The starting design is a 125-residue nanobody, and modelling cannot place it on its target with any confidence. That target is a bacterial Sel1 repeat family protein, or possibly one domain of it. Nothing here has been measured: every structure and every effect is a prediction.

Target sequence: MMNSFNEAIDPVLLCKVSCGDIPATVELGEIFYQQQRYGFATSLFRLASKQGDQKATERLADIDRLIYSHKTEQEG

Starting nanobody: QVQLVETGGGLVQPGGSLRLSCTASGFTFSSSLSNWVRQAPGKGLEWLSGIFVELGSTYYADSVKGRFTISRDNAKNTLYLQMNSLQPDDTAVYFCAKINLGSYMNYLEGGEIIWGQGTQVTVSS

Predicted starting complex, target first:
């Protein structure tokens, strides 16, 4: 049952994220983004965006557009 | 507010074992990447182990693989680190840290790291 959703994540990447490395945080966010796990991706991109990372800021905007579009379709 | 409290540290002889606990109180996250990290005297932070709470996946640094085991008790909102075969260079302050991963329906939450105060582990004759 472990890892039933996805391939294993590289422990080196997790080490860097847990220690606050911004490029690693963005990389993990991207992995979740590509898996369409936008809640997880948003959390990681926020950490990086707070430190000025441009890629993370762009991804947050991308996710906001996806969420807005989804809510509009359900309401309407 | 979420607070993390580590317990279970102390003085132990080489070859001994300890079980660390990290209890979260206050608001709980829907999902988290929960970690154990340590800092030896005069050194930087070293990540040891992590668990994706919602997903159940566990991960270990090579330096502790086979000796340390991460686990959780959801009913007690507690994360554990079982440490076996301890050596003097395992002496450090051990911290738990949680990254709030939010949830699918609450995109306004998440994106923060919460740290505990740390608990001292000393391995010495």

Residues are numbered sequentially along each chain, without an antibody numbering scheme. Each round tests one substitution in the nanobody against the parent sequence, meaning the best design so far.

Round 1 puts asparagine in place of Ser31, in CDR1, the first of the binder's three binding loops. With no reliable pose, the serine has no contacts to assign. The predicted outcome is essentially no change in affinity. The variant is also unsettled on the target, so this exchange of polar side chains reveals little, and serine stays.

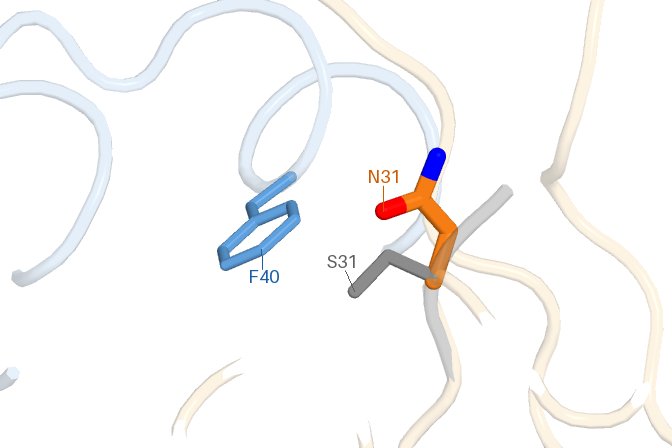
Asparagine in place of Ser31 near target Phe40, with the old side chain in gray, the new one in orange and the target residue in blue. Throughout, dashed lines are the polar contacts of just the one model drawn; the text goes by what most predictions agree on, which may be fewer bonds.

Round 2 tries tryptophan in place of Gly111, a CDR3 residue whose partners are likewise unknown. The bottom line is poorer predicted binding. No trustworthy pose emerges, but going from no side chain to the largest one could crowd the loop or restrict its shape. Glycine is kept.

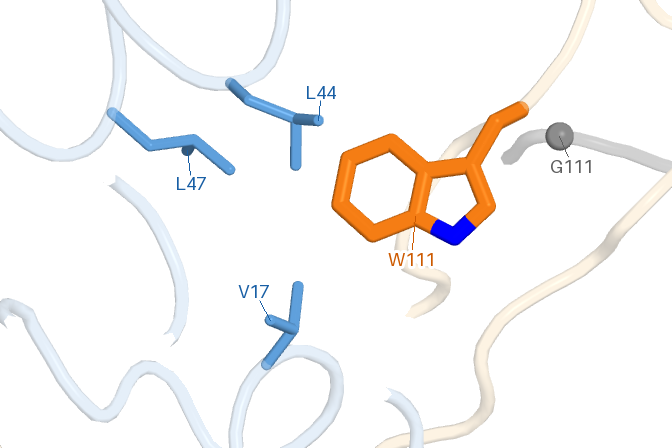
Tryptophan in place of Gly111, with the old binder laid onto the new pose beside target Val17, Leu44 and Leu47.

In round 3, histidine goes in place of Tyr107, another CDR3 residue with no assignable contacts. This leaves computed affinity for the target about as it is. The binder's position remains uncertain, with nothing to distinguish the two rings, and the parent sequence keeps its tyrosine.

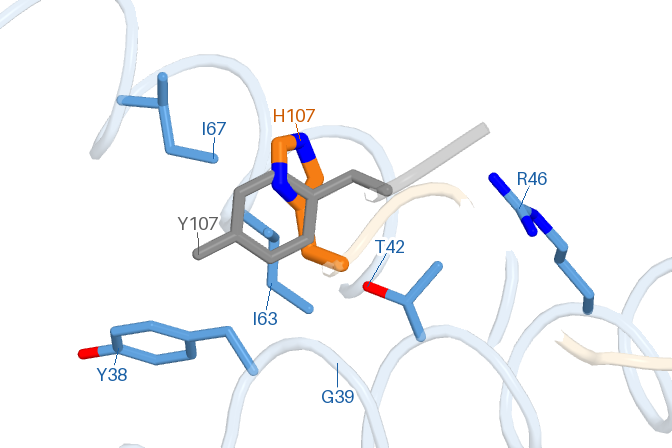
Histidine in place of Tyr107, among target residues including Gly39, Arg46 and Ile67.

Round 4 returns to Gly111, still without defined partners, and puts alanine in its place. With alanine there, the binder is predicted to underperform the parent sequence, which is retained. Again there is no dependable pose to inspect. Since even a methyl group carries a cost, the loop may need a backbone bend that comes easily only to glycine.

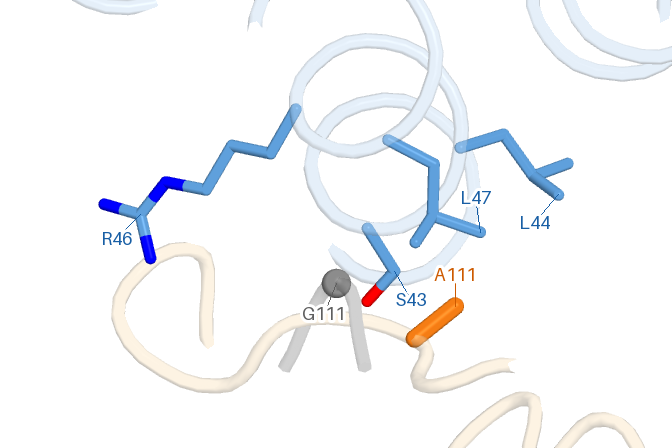
Alanine in place of Gly111, shown with target Ser43, Leu44, Arg46 and Leu47.

Round 5 moves to CDR2, with valine in place of Phe52, whose contacts cannot be read either. The prediction is for no real change in affinity, and phenylalanine stays. Neither design settles on the target, so the tie says little about what the ring might do in a well-formed interface.

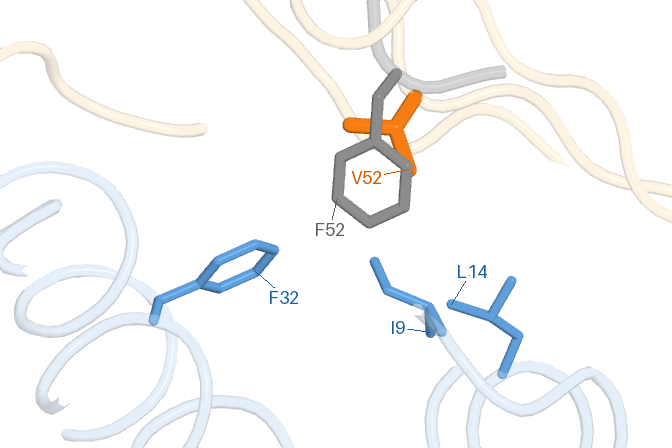
Valine in place of Phe52, alongside target Ile9, Leu14 and Phe32.

Round 6 tests phenylalanine in place of Tyr59, also in CDR2 and also without established contacts. On balance, modelled binding is unaffected. The substitution keeps the ring and removes only the hydroxyl, which seems dispensable while the pose remains unresolved. The starting design is still the parent sequence.

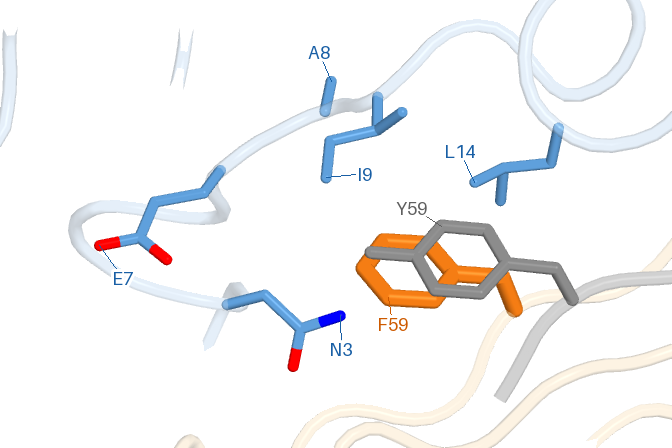
Phenylalanine in place of Tyr59, with target residues including Ala8, Ile9 and Leu14.

Round 7 puts tyrosine in place of Leu33, a CDR1 residue with no identifiable partner. This improves predicted affinity for the target. The binder now takes up a credible pose, in which Tyr33 rests against target Leu14 and hydrogen-bonds to target Ser18. Those residues lie about one helical turn apart, and tyrosine probably suits them because it offers a ring to the hydrophobic one and a hydroxyl to the polar one. Tyr33 is carried forward.

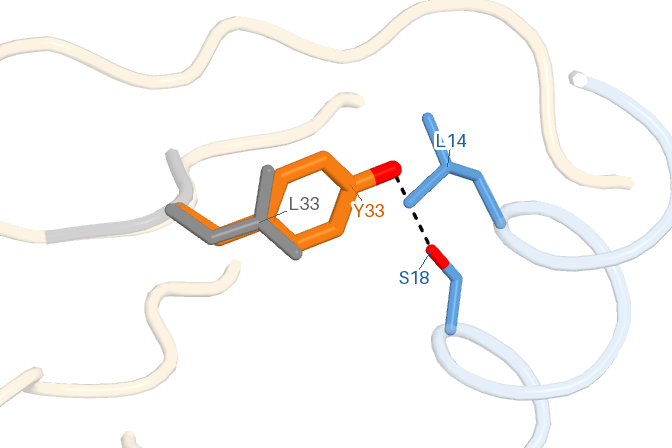
Tyrosine in place of Leu33, next to target Leu14 and Ser18.

Round 8 tries valine in place of Tyr59, which in the new parent sequence lies against target Ile9 and Leu14. With valine there, the binder is expected to bind less well than its parent, and the substitution is dropped. The pose becomes uncertain again. Phenylalanine's earlier tie suggests that the ring is the useful part, perhaps because it reaches a surface that short, branched valine cannot, though that comparison involves a different parent.

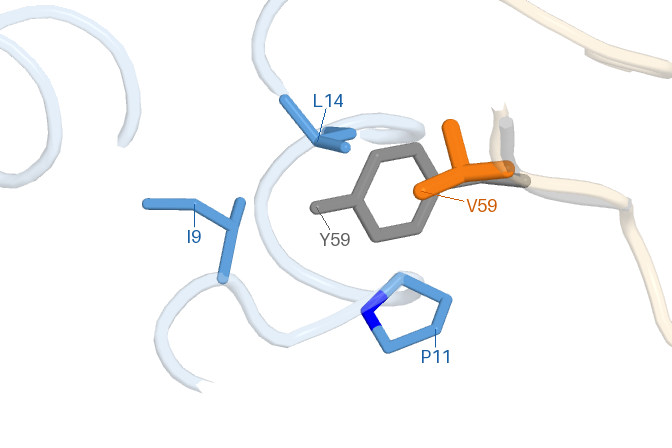
Valine in place of Tyr59, shown with target Ile9, Pro11 and Leu14.

In round 9, histidine goes in place of Asn100, a CDR3 residue that only grazes target Ser43. The predicted outcome is a large gain of affinity. His100 hydrogen-bonds to that serine through its backbone, and elsewhere the binder's Tyr59 gains a hydrogen bond to the backbone of target Ile9. Neither bond uses the histidine ring, so the contacts do not fully explain the gain. Histidine may favor a loop shape that seats the whole binder better. It joins Tyr33 in the parent sequence.

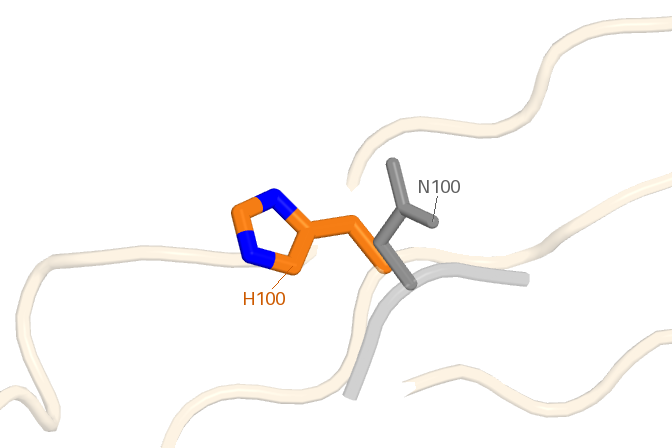
Histidine in place of Asn100, with no target residue near enough to be drawn.

Round 10 puts phenylalanine in place of Ser31, which now makes a glancing contact with target Phe40. The bottom line is much poorer predicted binding, so serine stays. The new ring does press against Phe40, and the binder's Asn35 and Trp115 gain hydrogen bonds to target Ser18, the latter to its backbone. However, binder Tyr33 and Trp47 both lose their hydrogen bonds to that serine, and Trp47 no longer rests on it. The extra bulk seems to shift the binder, trading established contacts for less useful ones.

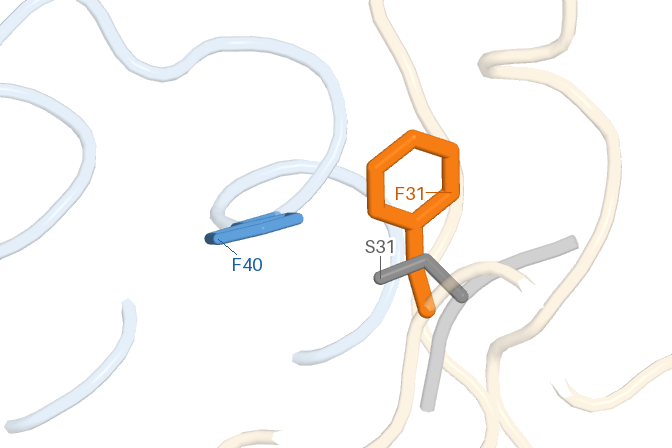
Phenylalanine in place of Ser31, beside target Phe40.

Round 11 tests valine in place of Leu55, a CDR2 residue that leans on target Arg37 and Phe40. Computed affinity stays about where it is. Valine contacts target Phe5 instead, as does the binder's Phe52, while binder Tyr59 loses its hydrogen bond to the backbone of target Ile9. The gains and losses may roughly cancel, and the parent sequence keeps leucine.

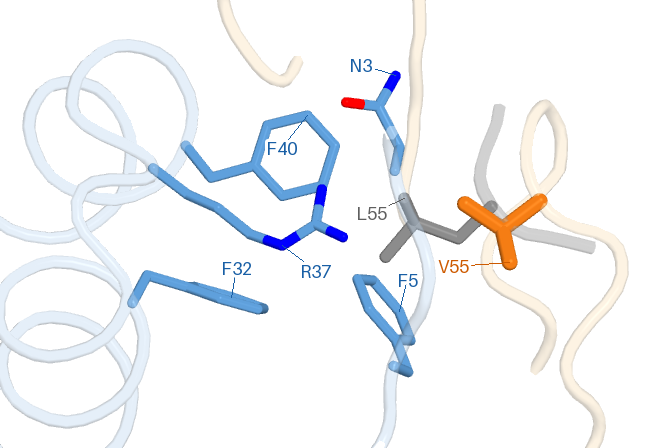
Valine in place of Leu55, among target residues including Phe5, Arg37 and Phe40.

Round 12 puts proline in place of Gly111, whose backbone now hydrogen-bonds to target Lys50. With proline there, the binder is predicted to fall far short of the parent sequence. It can no longer be placed reliably, either. Proline restricts backbone rotation and lacks an amide hydrogen, and together with tryptophan and alanine it suggests that this position depends on glycine's small size and flexibility. Gly111 remains.

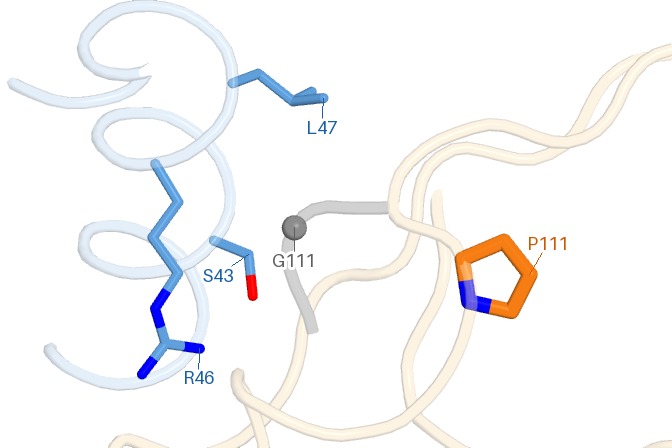
Proline in place of Gly111, with the variant laid onto the earlier design's pose near target Ser43, Arg46 and Leu47.

Round 13 tries tyrosine in place of Gly102, in CDR3. The glycine's backbone hydrogen-bonds to the backbone of target Phe40 and also to target Ser43. The prediction is a large loss of affinity, and the variant is set aside. It has no dependable pose from which to read contacts. A plausible reason is that the two main chains approach so closely here that a large ring is hard to accommodate.

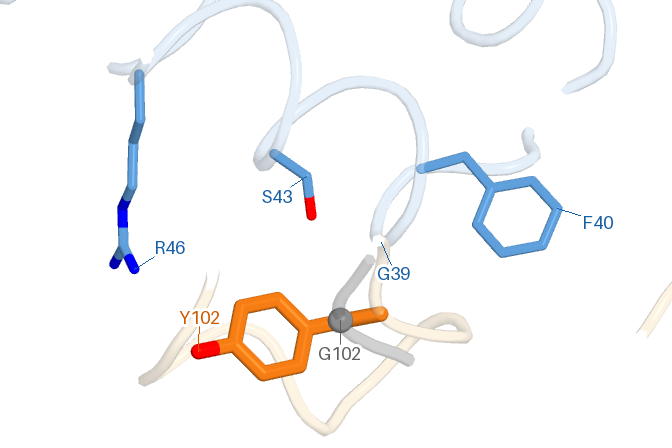
Tyrosine in place of Gly102, shown with target Gly39, Phe40, Ser43 and Arg46.

In round 14, isoleucine goes in place of Phe52, which now nestles against target Ile9, Leu14 and Phe32. The upshot is far weaker modelled binding, and phenylalanine is retained. Isoleucine only brushes Ile9 and Phe32. In addition, binder Trp47 loses its contact with target Leu14 and its hydrogen bond to target Ser18, and binder Tyr59 loses its bond to the Ile9 backbone. Hydrophobicity alone seems insufficient: the broad ring probably fills this patch and steadies its neighbors. Valine's tie in round 5 may simply reflect a parent with no settled interface to lose.

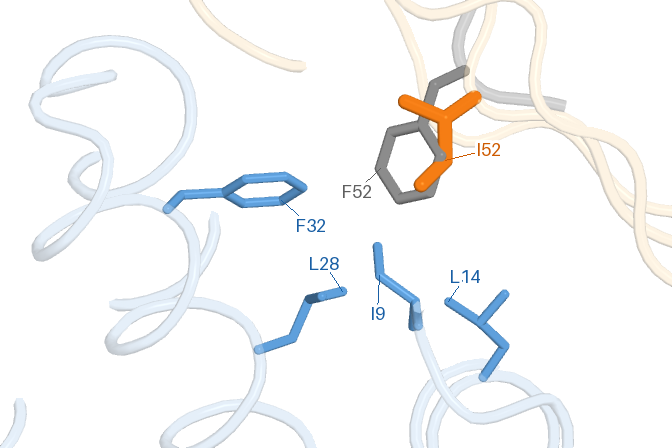
Isoleucine in place of Phe52, facing target Ile9, Leu14, Leu28 and Phe32.

Round 15 puts arginine in place of Ile113, a CDR3 residue in faint contact with target Leu47. This raises computed affinity for the target. Arg113 hydrogen-bonds to the backbone of target Val17 and Ser18, near the end of a helix. Carbonyl oxygens at a helix end often lack partners within the helix, and arginine's long side chain, tipped with hydrogen-bond donors, is likely well suited to reaching them. Arg113 enters the parent sequence.

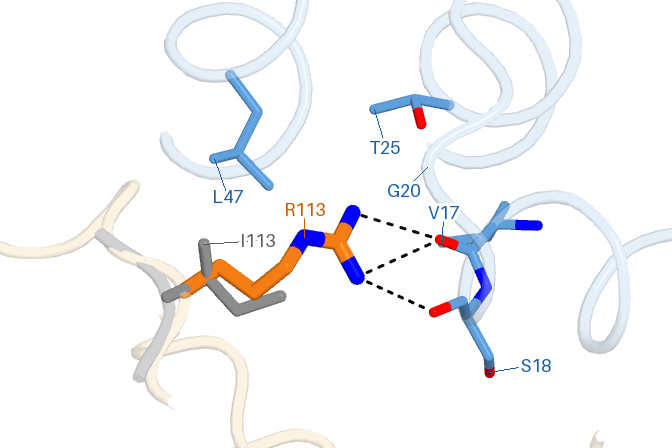
Arginine in place of Ile113, with target residues including Val17, Ser18 and Leu47.

Round 16 tests methionine in place of Tyr59, which covers target Ile9 and Leu14 and hydrogen-bonds to the Ile9 backbone. With methionine there, the binder is expected to trail the parent sequence, so tyrosine stays. Methionine lies against target Ala8, Ile9 and Leu14, but supplies neither the hydrogen bond nor a rigid, flat surface. Given the results with phenylalanine and valine, the missing ring is a likely cause, with the lost bond perhaps contributing.

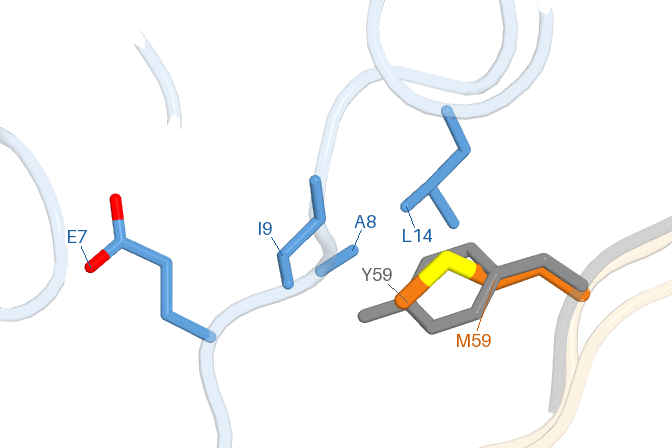
Methionine in place of Tyr59, alongside target Glu7, Ala8, Ile9 and Leu14.

Round 17 again puts tyrosine in place of Gly102, this time in the parent carrying Arg113. The glycine's backbone still bonds to target Ser43 and to the main chain of target Phe40. The predicted outcome is a loss of affinity, and glycine is kept. Tyr102 preserves both bonds, but the backbone of binder Gly110 loses its hydrogen bond to target Arg46. The penalty is milder than in round 13, yet both results fit the idea that bulk here disturbs how CDR3 lies on the target.

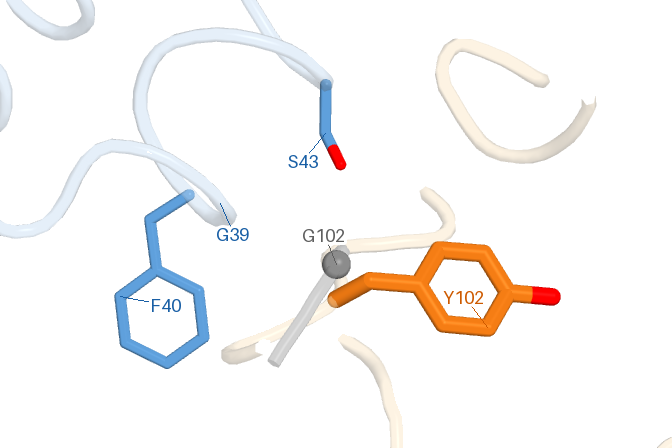
Tyrosine in place of Gly102, next to target Gly39, Phe40 and Ser43.

The best design of the series has tyrosine in place of Leu33, histidine in place of Asn100 and arginine in place of Ile113. It is predicted to bind far better than the starting design, and its interface is modelled with confidence.

Final nanobody: QVQLVETGGGLVQPGGSLRLSCTASGFTFSSSYSNWVRQAPGKGLEWLSGIFVELGSTYYADSVKGRFTISRDNAKNTLYLQMNSLQPDDTAVYFCAKIHLGSYMNYLEGGERIWGQGTQVTVSS

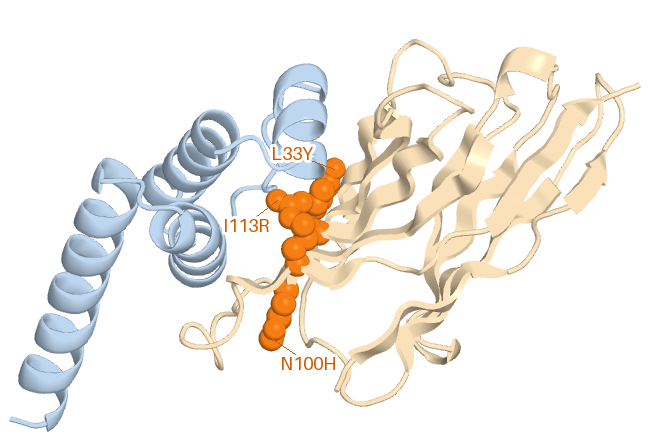
The whole final complex, with the target in pale blue, the binder in pale orange and the side chains that differ from the start as orange spheres.

Against this target, the predictions favor aromatic side chains over the hydrophobic surface around target Ile9, Leu14 and Phe32. Binder Tyr33, Phe52 and Tyr59 cover it together with the framework residue Trp47, and the tyrosines and tryptophan add hydrogen bonds to target Ser18 or the Ile9 backbone. At binder position 113, the preference is for a long hydrogen-bond donor, arginine, that can reach the backbone of target Val17 and Ser18.

Along the target helix from Phe40 to Lys50, the predictions favor a CDR3 that bonds through its own backbone, at positions 100, 102 and 108 to 111, with Ile99, Leu101 and Tyr107 providing side-chain packing. Histidine is preferred to asparagine at 100, and glycine to every alternative tried at 102 and 111. In CDR2, position 55 accepts either leucine or valine. The substitutions to avoid, by these predictions, are side chains on those two glycines, a bulky ring at binder position 31, and nonaromatic replacements at 52 or 59 once the interface has formed.